The target is a DUF3992 domain-containing protein from Bacillaceae: MVRCWCEENGDMFYSDDFCGNFTIDCGEEPESVWESELVVTGTVSVYYAKGCSDGLLVTILLDGNLQQSFIVPLAIESAYGNTRSFTVREFNEIQITCIGEGEQSCAGTYCINAHYFRNQES

The starting design is a 69-residue minibinder: NRMRNYIRVLIYRFDILKNLDGALQIMEELASIMSEEDREEMEELMREMREHPDEPREILEERYERFAN

The two are predicted to dock like this:
């Protein structure tokens, strides 16, 4: 049974899931939906349930520096929303901007399957 | 005007988009959701930014002023 993938300096390898719901006013300014003191590697999934017409601009950051960006479009002819996922090597923040017209806000869910090392002895 | 809004999105991200490649990546994403007419205008803007790589923020700000009225 494997409990961790330990490194020589006492670091422990972790895998965690982080999820949250968001409601973001439509506009041009980003909102930070997830921040961490730890730098993680992981897969970021963003589900866009309902909102303004032009989609969600997702920007994934490491200490303010862009690591990845993508758009989750609004599903127009489906009872289901749209999801986009990206695996990003190093990040500690996710920002979302709700773009377009037609509503006051965008609603959805983000999930992160995150992997990181943490020194349990320091 | 949707083009105005897209340019404002880029300007608000300017600290993050200081490098040209980052800005162009986001502009490609925005172009993929635009009408054909707006996409061609965005692609012209991208071409202008490639031709003047020392002034990308200034180009965005000038284009925004044209649409902000």
């Amino acid at each position: 049974m494997v409990r961790c993938w330990c490194e020589e300096n006492g670091d422990m390898f972790y895998s965690d899931d982080f999820c949250g719901n968001f409601t973001i006013d439509c506009g041009e300014e980003p909102e930070s939906v997830w921040e961490s003191e730890l730098v993680v590697t992981g897969t970021v999934s963003v589900y866009y349930a309902k909102g303004c017409s032009d989609g969600l601009l997702v920007t994934i950051l490491l200490d303010g520096n862009l690591q990845q960006s993508f758009i989750v479009p609004l599903a127009i002819e489906s009872a289901y929303g749209n999801t986009r996922s990206f695996t990003v090597r190093e990040f500690n923040e996710i920002q979302i901007t709700c773009i377009g017209e037609g509503e006051q806000s965008c609603a959805g869910t983000y999930c992160i399957n995150a992997h990181y090392f943490r020194n349990q002895e320091s | 005007n949707r083009m105005r809004n897209y340019i404002r999105v880029l300007i608000y991200r300017f600290d993050i988009l200081k490098n040209l490649d980052g800005a162009l990546q986001i502009m490609e994403e925005l172009a993929s959701i635009m009408s054909e007419e707006d996409r061609e205008e965005m692609e012209e803007l991208m071409r202008e930014m490639r031709e003047h790589p020392d002034e990308p923020r200034e180009i965005l700000e000038e284009r925004y002023e044209r649409f902000a009225n």

The site lies mostly on the target's strands, where the hydrophobic L57, L61, L66, F70, I71 and I99 mix with polar residues such as T59, S69 and T97. Negative charge comes from D54 on a strand and from E28 and E101 in loops. All structures and binding outcomes here are computed predictions, and none has been measured. Each step mutates the best design so far, which I'll call the template. Initially that is the starting design, which cannot be placed on the target with any confidence.

Step 1 is R8→Y, in the binder's first helix, and the variant is predicted to associate about as readily as the template. Trading a positive charge for an aromatic ring leaves the placement just as uncertain, so there are no contacts to interpret. The template stays.

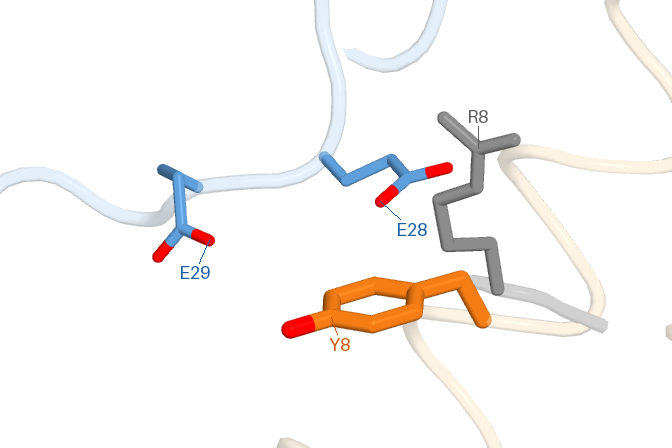
R8→Y near target E28 and E29, with the old side chain in gray, the new one in orange and target residues in blue. Here and below, any dashes link polar atoms that lie close in one sampled model; the description keeps to bonds found in a majority of the models.

Step 2 combines Y6→F and V9→R in helix 1, and the predicted affinity trails the template's. One mutation removes a hydroxyl and the other replaces a small hydrophobic side chain with a long charged one. Neither design docks reliably and the effects cannot be separated. Both mutations are dropped.

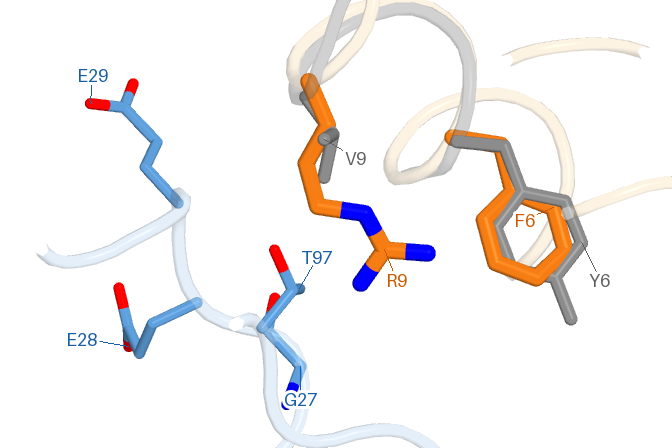
Y6→F and V9→R with target G27, E28, E29 and T97, the old binder overlaid on the new pose.

Step 3, R8→K: a better binder, by prediction. A well-defined complex appears, with binder K8 resting against target E28. Lysine suits an acidic neighbour, but arginine is positive too, so charge alone doesn't explain the gain. This variant becomes the template.

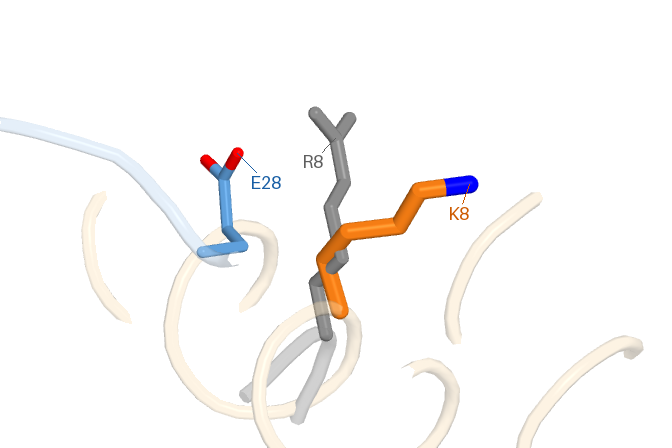
R8→K beside target E28.

Step 4 is E29→F in the binder's second helix, and the modelled interaction suffers badly. The glutamate lies along target S69, F70 and I71, whereas the phenylalanine variant has no dependable placement. A ring might look attractive beside F70 and I71, but this spot may need a slimmer or more polar side chain. The glutamate stays.

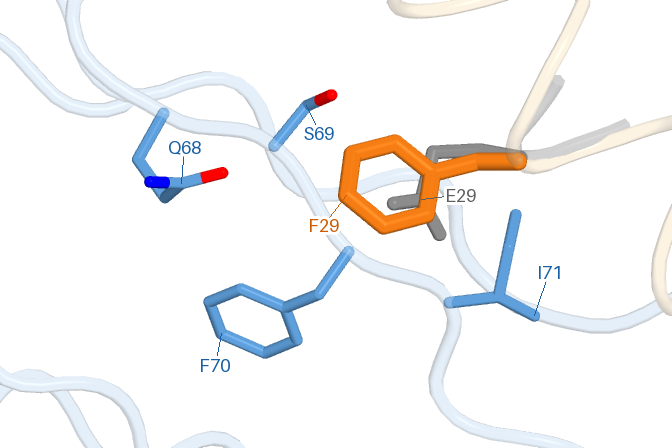
Binder E29→F with target Q68, S69, F70 and I71.

Step 5 pairs V9→F with I16→T in helix 1, giving a variant expected to associate far less readily than the template. Binder V9 nestles against target E28 and I99, while I16 only grazes target L61, G64 and Q95. After the mutations, the docking becomes uncertain. I suspect the ring crowds the valine's space, though the threonine could also contribute. Neither is kept.

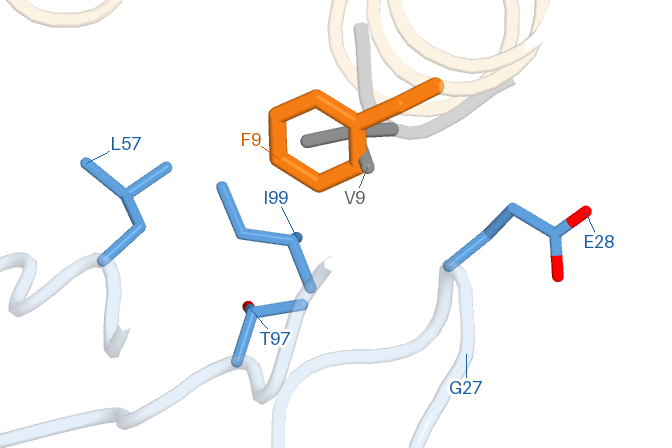
V9→F among target G27, E28, L57, T97 and I99.

Step 6 is R2→Y, at the start of helix 1, and its computed affinity falls far below the template's. Binder R2 hydrogen-bonds to target S53 and forms a salt bridge with D54. Tyrosine cannot supply that charge pairing, which may be why the complex is no longer well defined. R2 is retained.

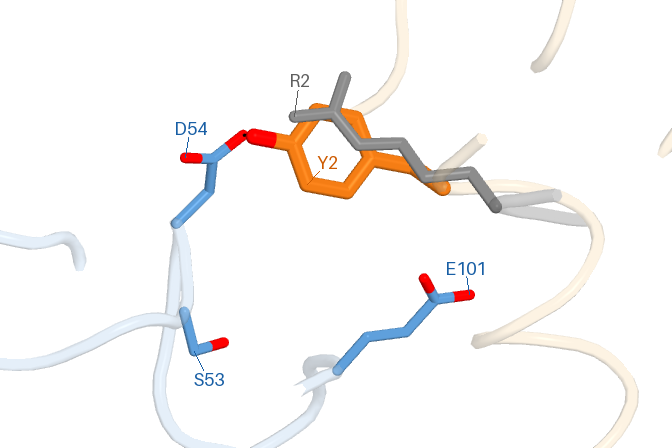
R2→Y with target S53, D54 and E101.

Step 7, I16→H: essentially no change in predicted binding. The isoleucine skims target L61, G64 and Q95, and the histidine skims G64 and N65, so one marginal contact seems to replace another. Binder N5 also comes to lie against target E28, with no evident net benefit. The template is unchanged.

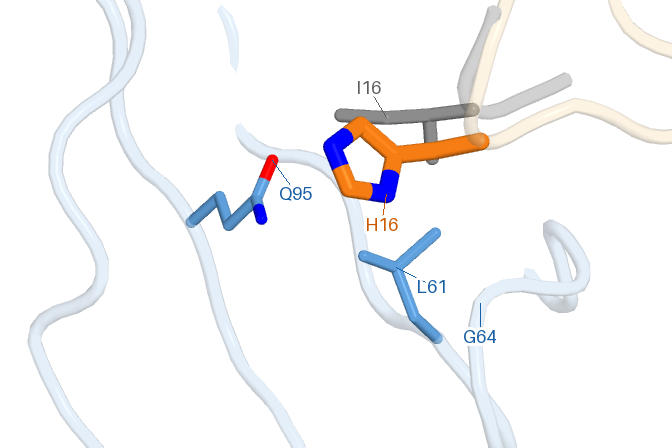
I16→H near target L61, G64 and Q95.

Step 8 is Y6→H, and the predicted interaction suffers. Binder Y6 hydrogen-bonds to target D54 and sits against both D54 and I99. With histidine, the binder loses its reliable placement. The smaller ring probably cannot reach the aspartate while also covering the isoleucine, and Y6 stays.

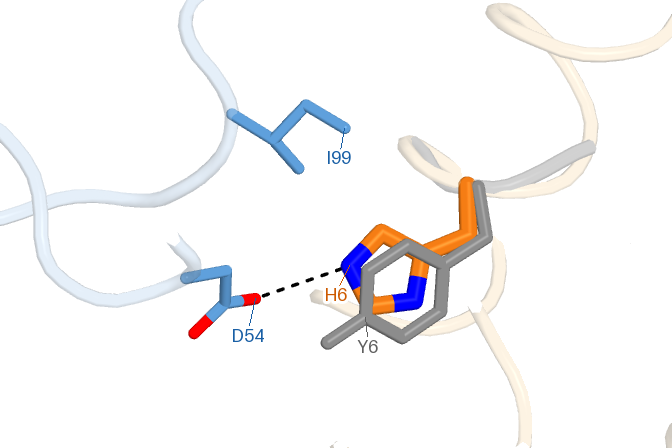
Y6→H with target D54 and I99.

Step 9 is Y12→A in helix 1, and this variant is predicted to associate more readily than the template. The tyrosine presses on target E28 and E29, which the alanine hardly reaches, and binder I16 now settles against target L61. Removing bulk beside this acidic stretch plausibly lets the helix seat better, so a contact is not necessarily a useful one. A12 is carried forward.

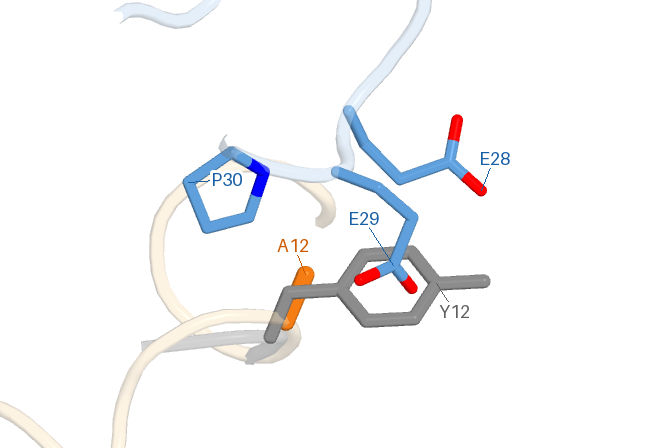
Y12→A beside target E28, E29 and P30.

Step 10 is I16→K, whose predicted affinity roughly equals the template's. The isoleucine's contacts with target L61 and G64 go, and the lysine finds no lasting partner. Elsewhere, binder L17 leaves target L66, while binder Q25 gains hydrogen bonding to target S69, including its backbone. These shifts may cancel out. The template keeps I16.

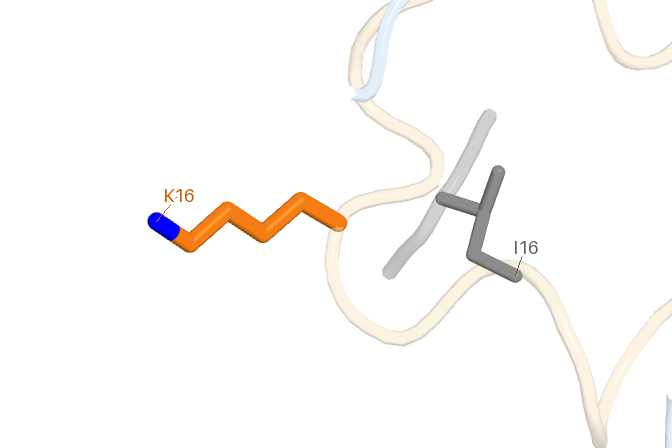
I16→K with the old binder overlaid on the new pose and no target residue near enough to draw.

Step 11, K18→R, in the loop after helix 1: a worse binder in the prediction. The lysine brushes target D63, G64 and N65, while the arginine holds no consistent contact. Packing is also lost between binder Y6 and target D54, and between binder I26 and target T59. Even a conservative swap at the edge can apparently disturb both helices, and it is discarded.

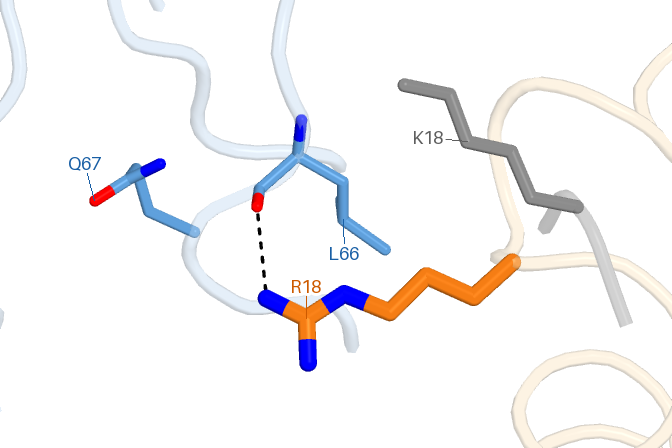
K18→R near target L66 and Q67, with the old binder superimposed on the new pose.

Step 12 makes K8→R and R13→Q together in helix 1, and the modelled interaction benefits greatly. Binder R8 keeps the lysine's contact with target E28 and adds a salt bridge to it. Q13 preserves the hydrogen bond that R13 makes to target T97, but leans on target L57 instead of P30. Binder I16 meanwhile moves from target L61 to P30.

The shorter, neutral glutamine may fit the strand surface better, and the salt bridge may help, but neither mutation is tested alone in this template. Notice that this reverses step 3, which suggests that the choice at position 8 depends on its surroundings. Both mutations enter the template.

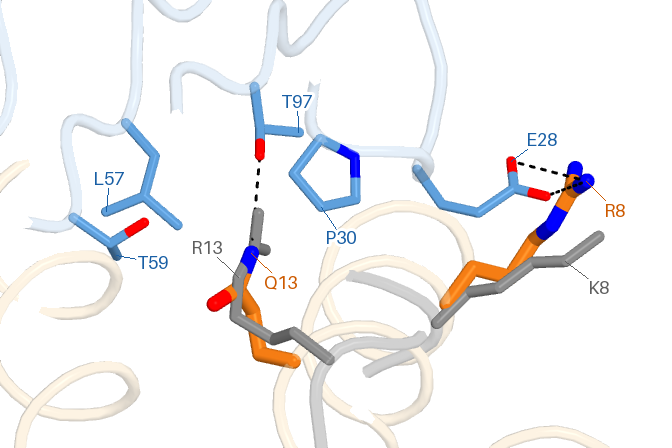
K8→R and R13→Q with target E28, P30, L57, T59 and T97.

Step 13 is A12→L, and the computed affinity trails the template's by a wide margin. Alanine now sits against target E28, and leucine extends that contact to target E29, much as tyrosine does. Together with step 9, this points to a space that takes a methyl group more comfortably than a bulky side chain. A12 stays.

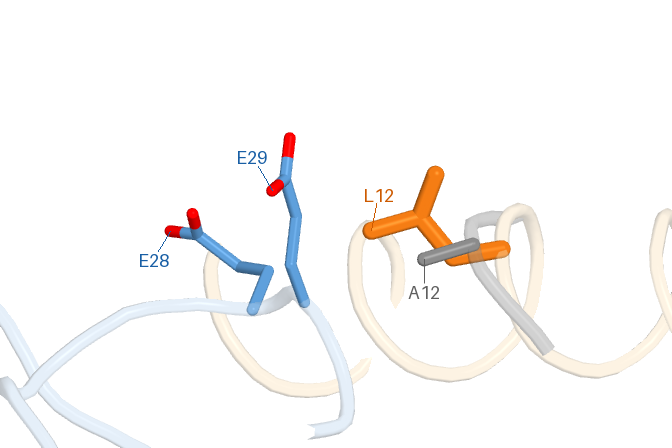
A12→L beside target E28 and E29.

Step 14, Y6→S: weaker predicted binding. Serine retains a hydroxyl but has no stable contact with the target, giving up the hydrogen bond to D54 and the packing against D54 and I99. As with histidine, the likely shortfall is in reach and ring surface. The tyrosine is kept.

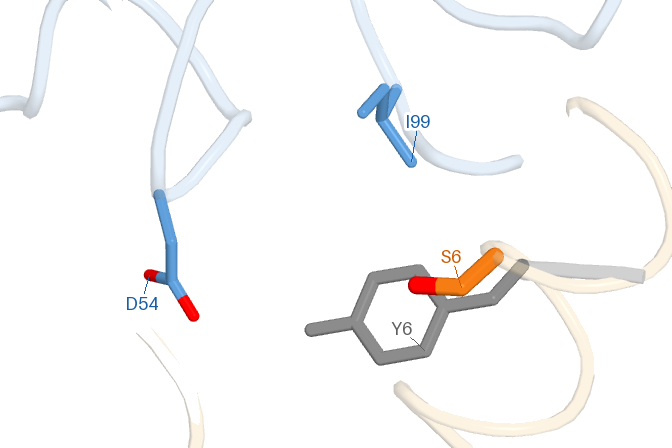
Y6→S with target D54 and I99.

Step 15 tries I16→K on the current template, and the predicted interaction suffers severely. Lysine lies against target P30 just as isoleucine does, but binder V9 loses its contact with target I99. That hints at a shifted helix, although the contacts don't fully explain so large a drop. The same mutation is neutral in step 10, so tolerance need not transfer between templates. I16 remains.

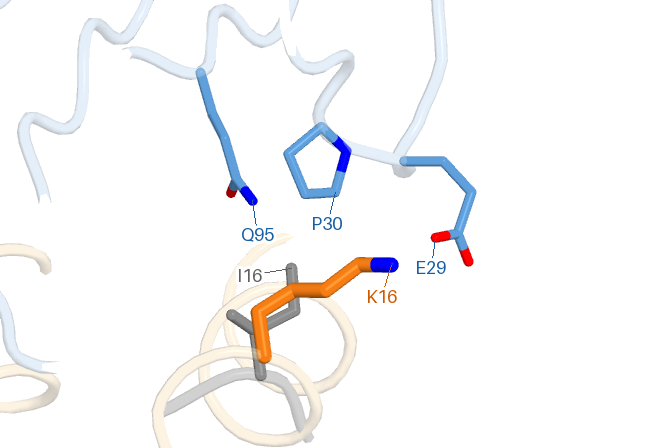
I16→K near target E29, P30 and Q95.

Step 16 is N5→P in helix 1, and the variant is expected to associate less readily than the template. Asparagine only grazes target E101, whereas proline lies against G100 and E101, and binder R4 gains a salt bridge to E101. The added contacts don't account for the loss. Proline lacks a backbone NH and may distort the helix near R2 and Y6. It is not kept.

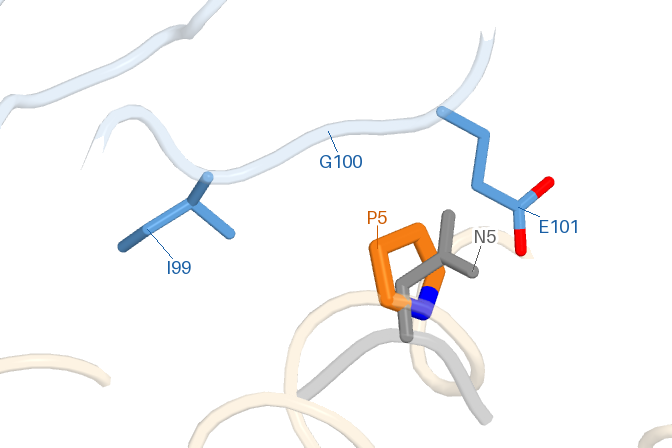
N5→P with target I99, G100 and E101.

The best design overall is the one from step 12: NRMRNYIRVLIAQFDILKNLDGALQIMEELASIMSEEDREEMEELMREMREHPDEPREILEERYERFAN

With position 8 back to arginine, it differs from the start only by Y12→A and R13→Q. It is predicted to bind far better than the starting design, through a confidently modelled interface.

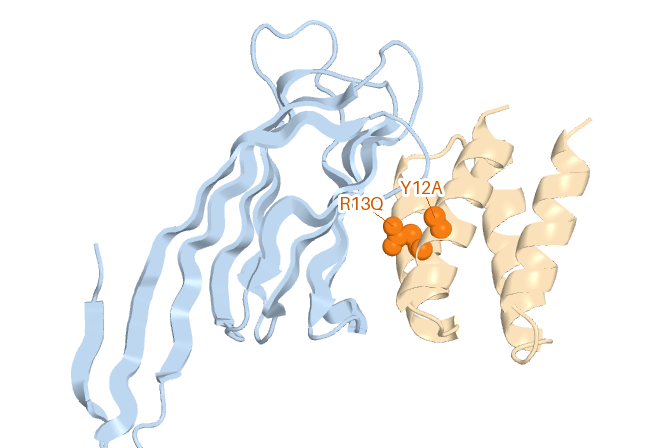
The whole final complex, with the target in pale blue, the binder in pale orange and the side chains that differ from the start as orange spheres.

For this target, the predictions favor a first helix that meets the acidic residues with positive charge: binder R2 at target D54, and R8 at target E28, where lysine also serves in an earlier template. They favor tyrosine at binder position 6, spanning target D54 and I99, and a small residue at 12. The best design also has a compact V9 against target E28 and I99, a neutral Q13 reaching L57 and T97, and a hydrophobic I16 on P30, though positions 9 and 13 are never mutated alone.

Further along the binder, glutamate is favored over phenylalanine at 29, against target S69 to I71. Binder L17, Q25 and I26 cover target L66, with I26 also on L57 and T59, and binder I33 meets target D54 and I71. Those positions are untested.

The predictions argue against bulk at binder position 12, tyrosine at 2, shorter side chains at 6, proline at 5, arginine at 18, lysine at 16 once that position faces target P30, and probably large residues at 9.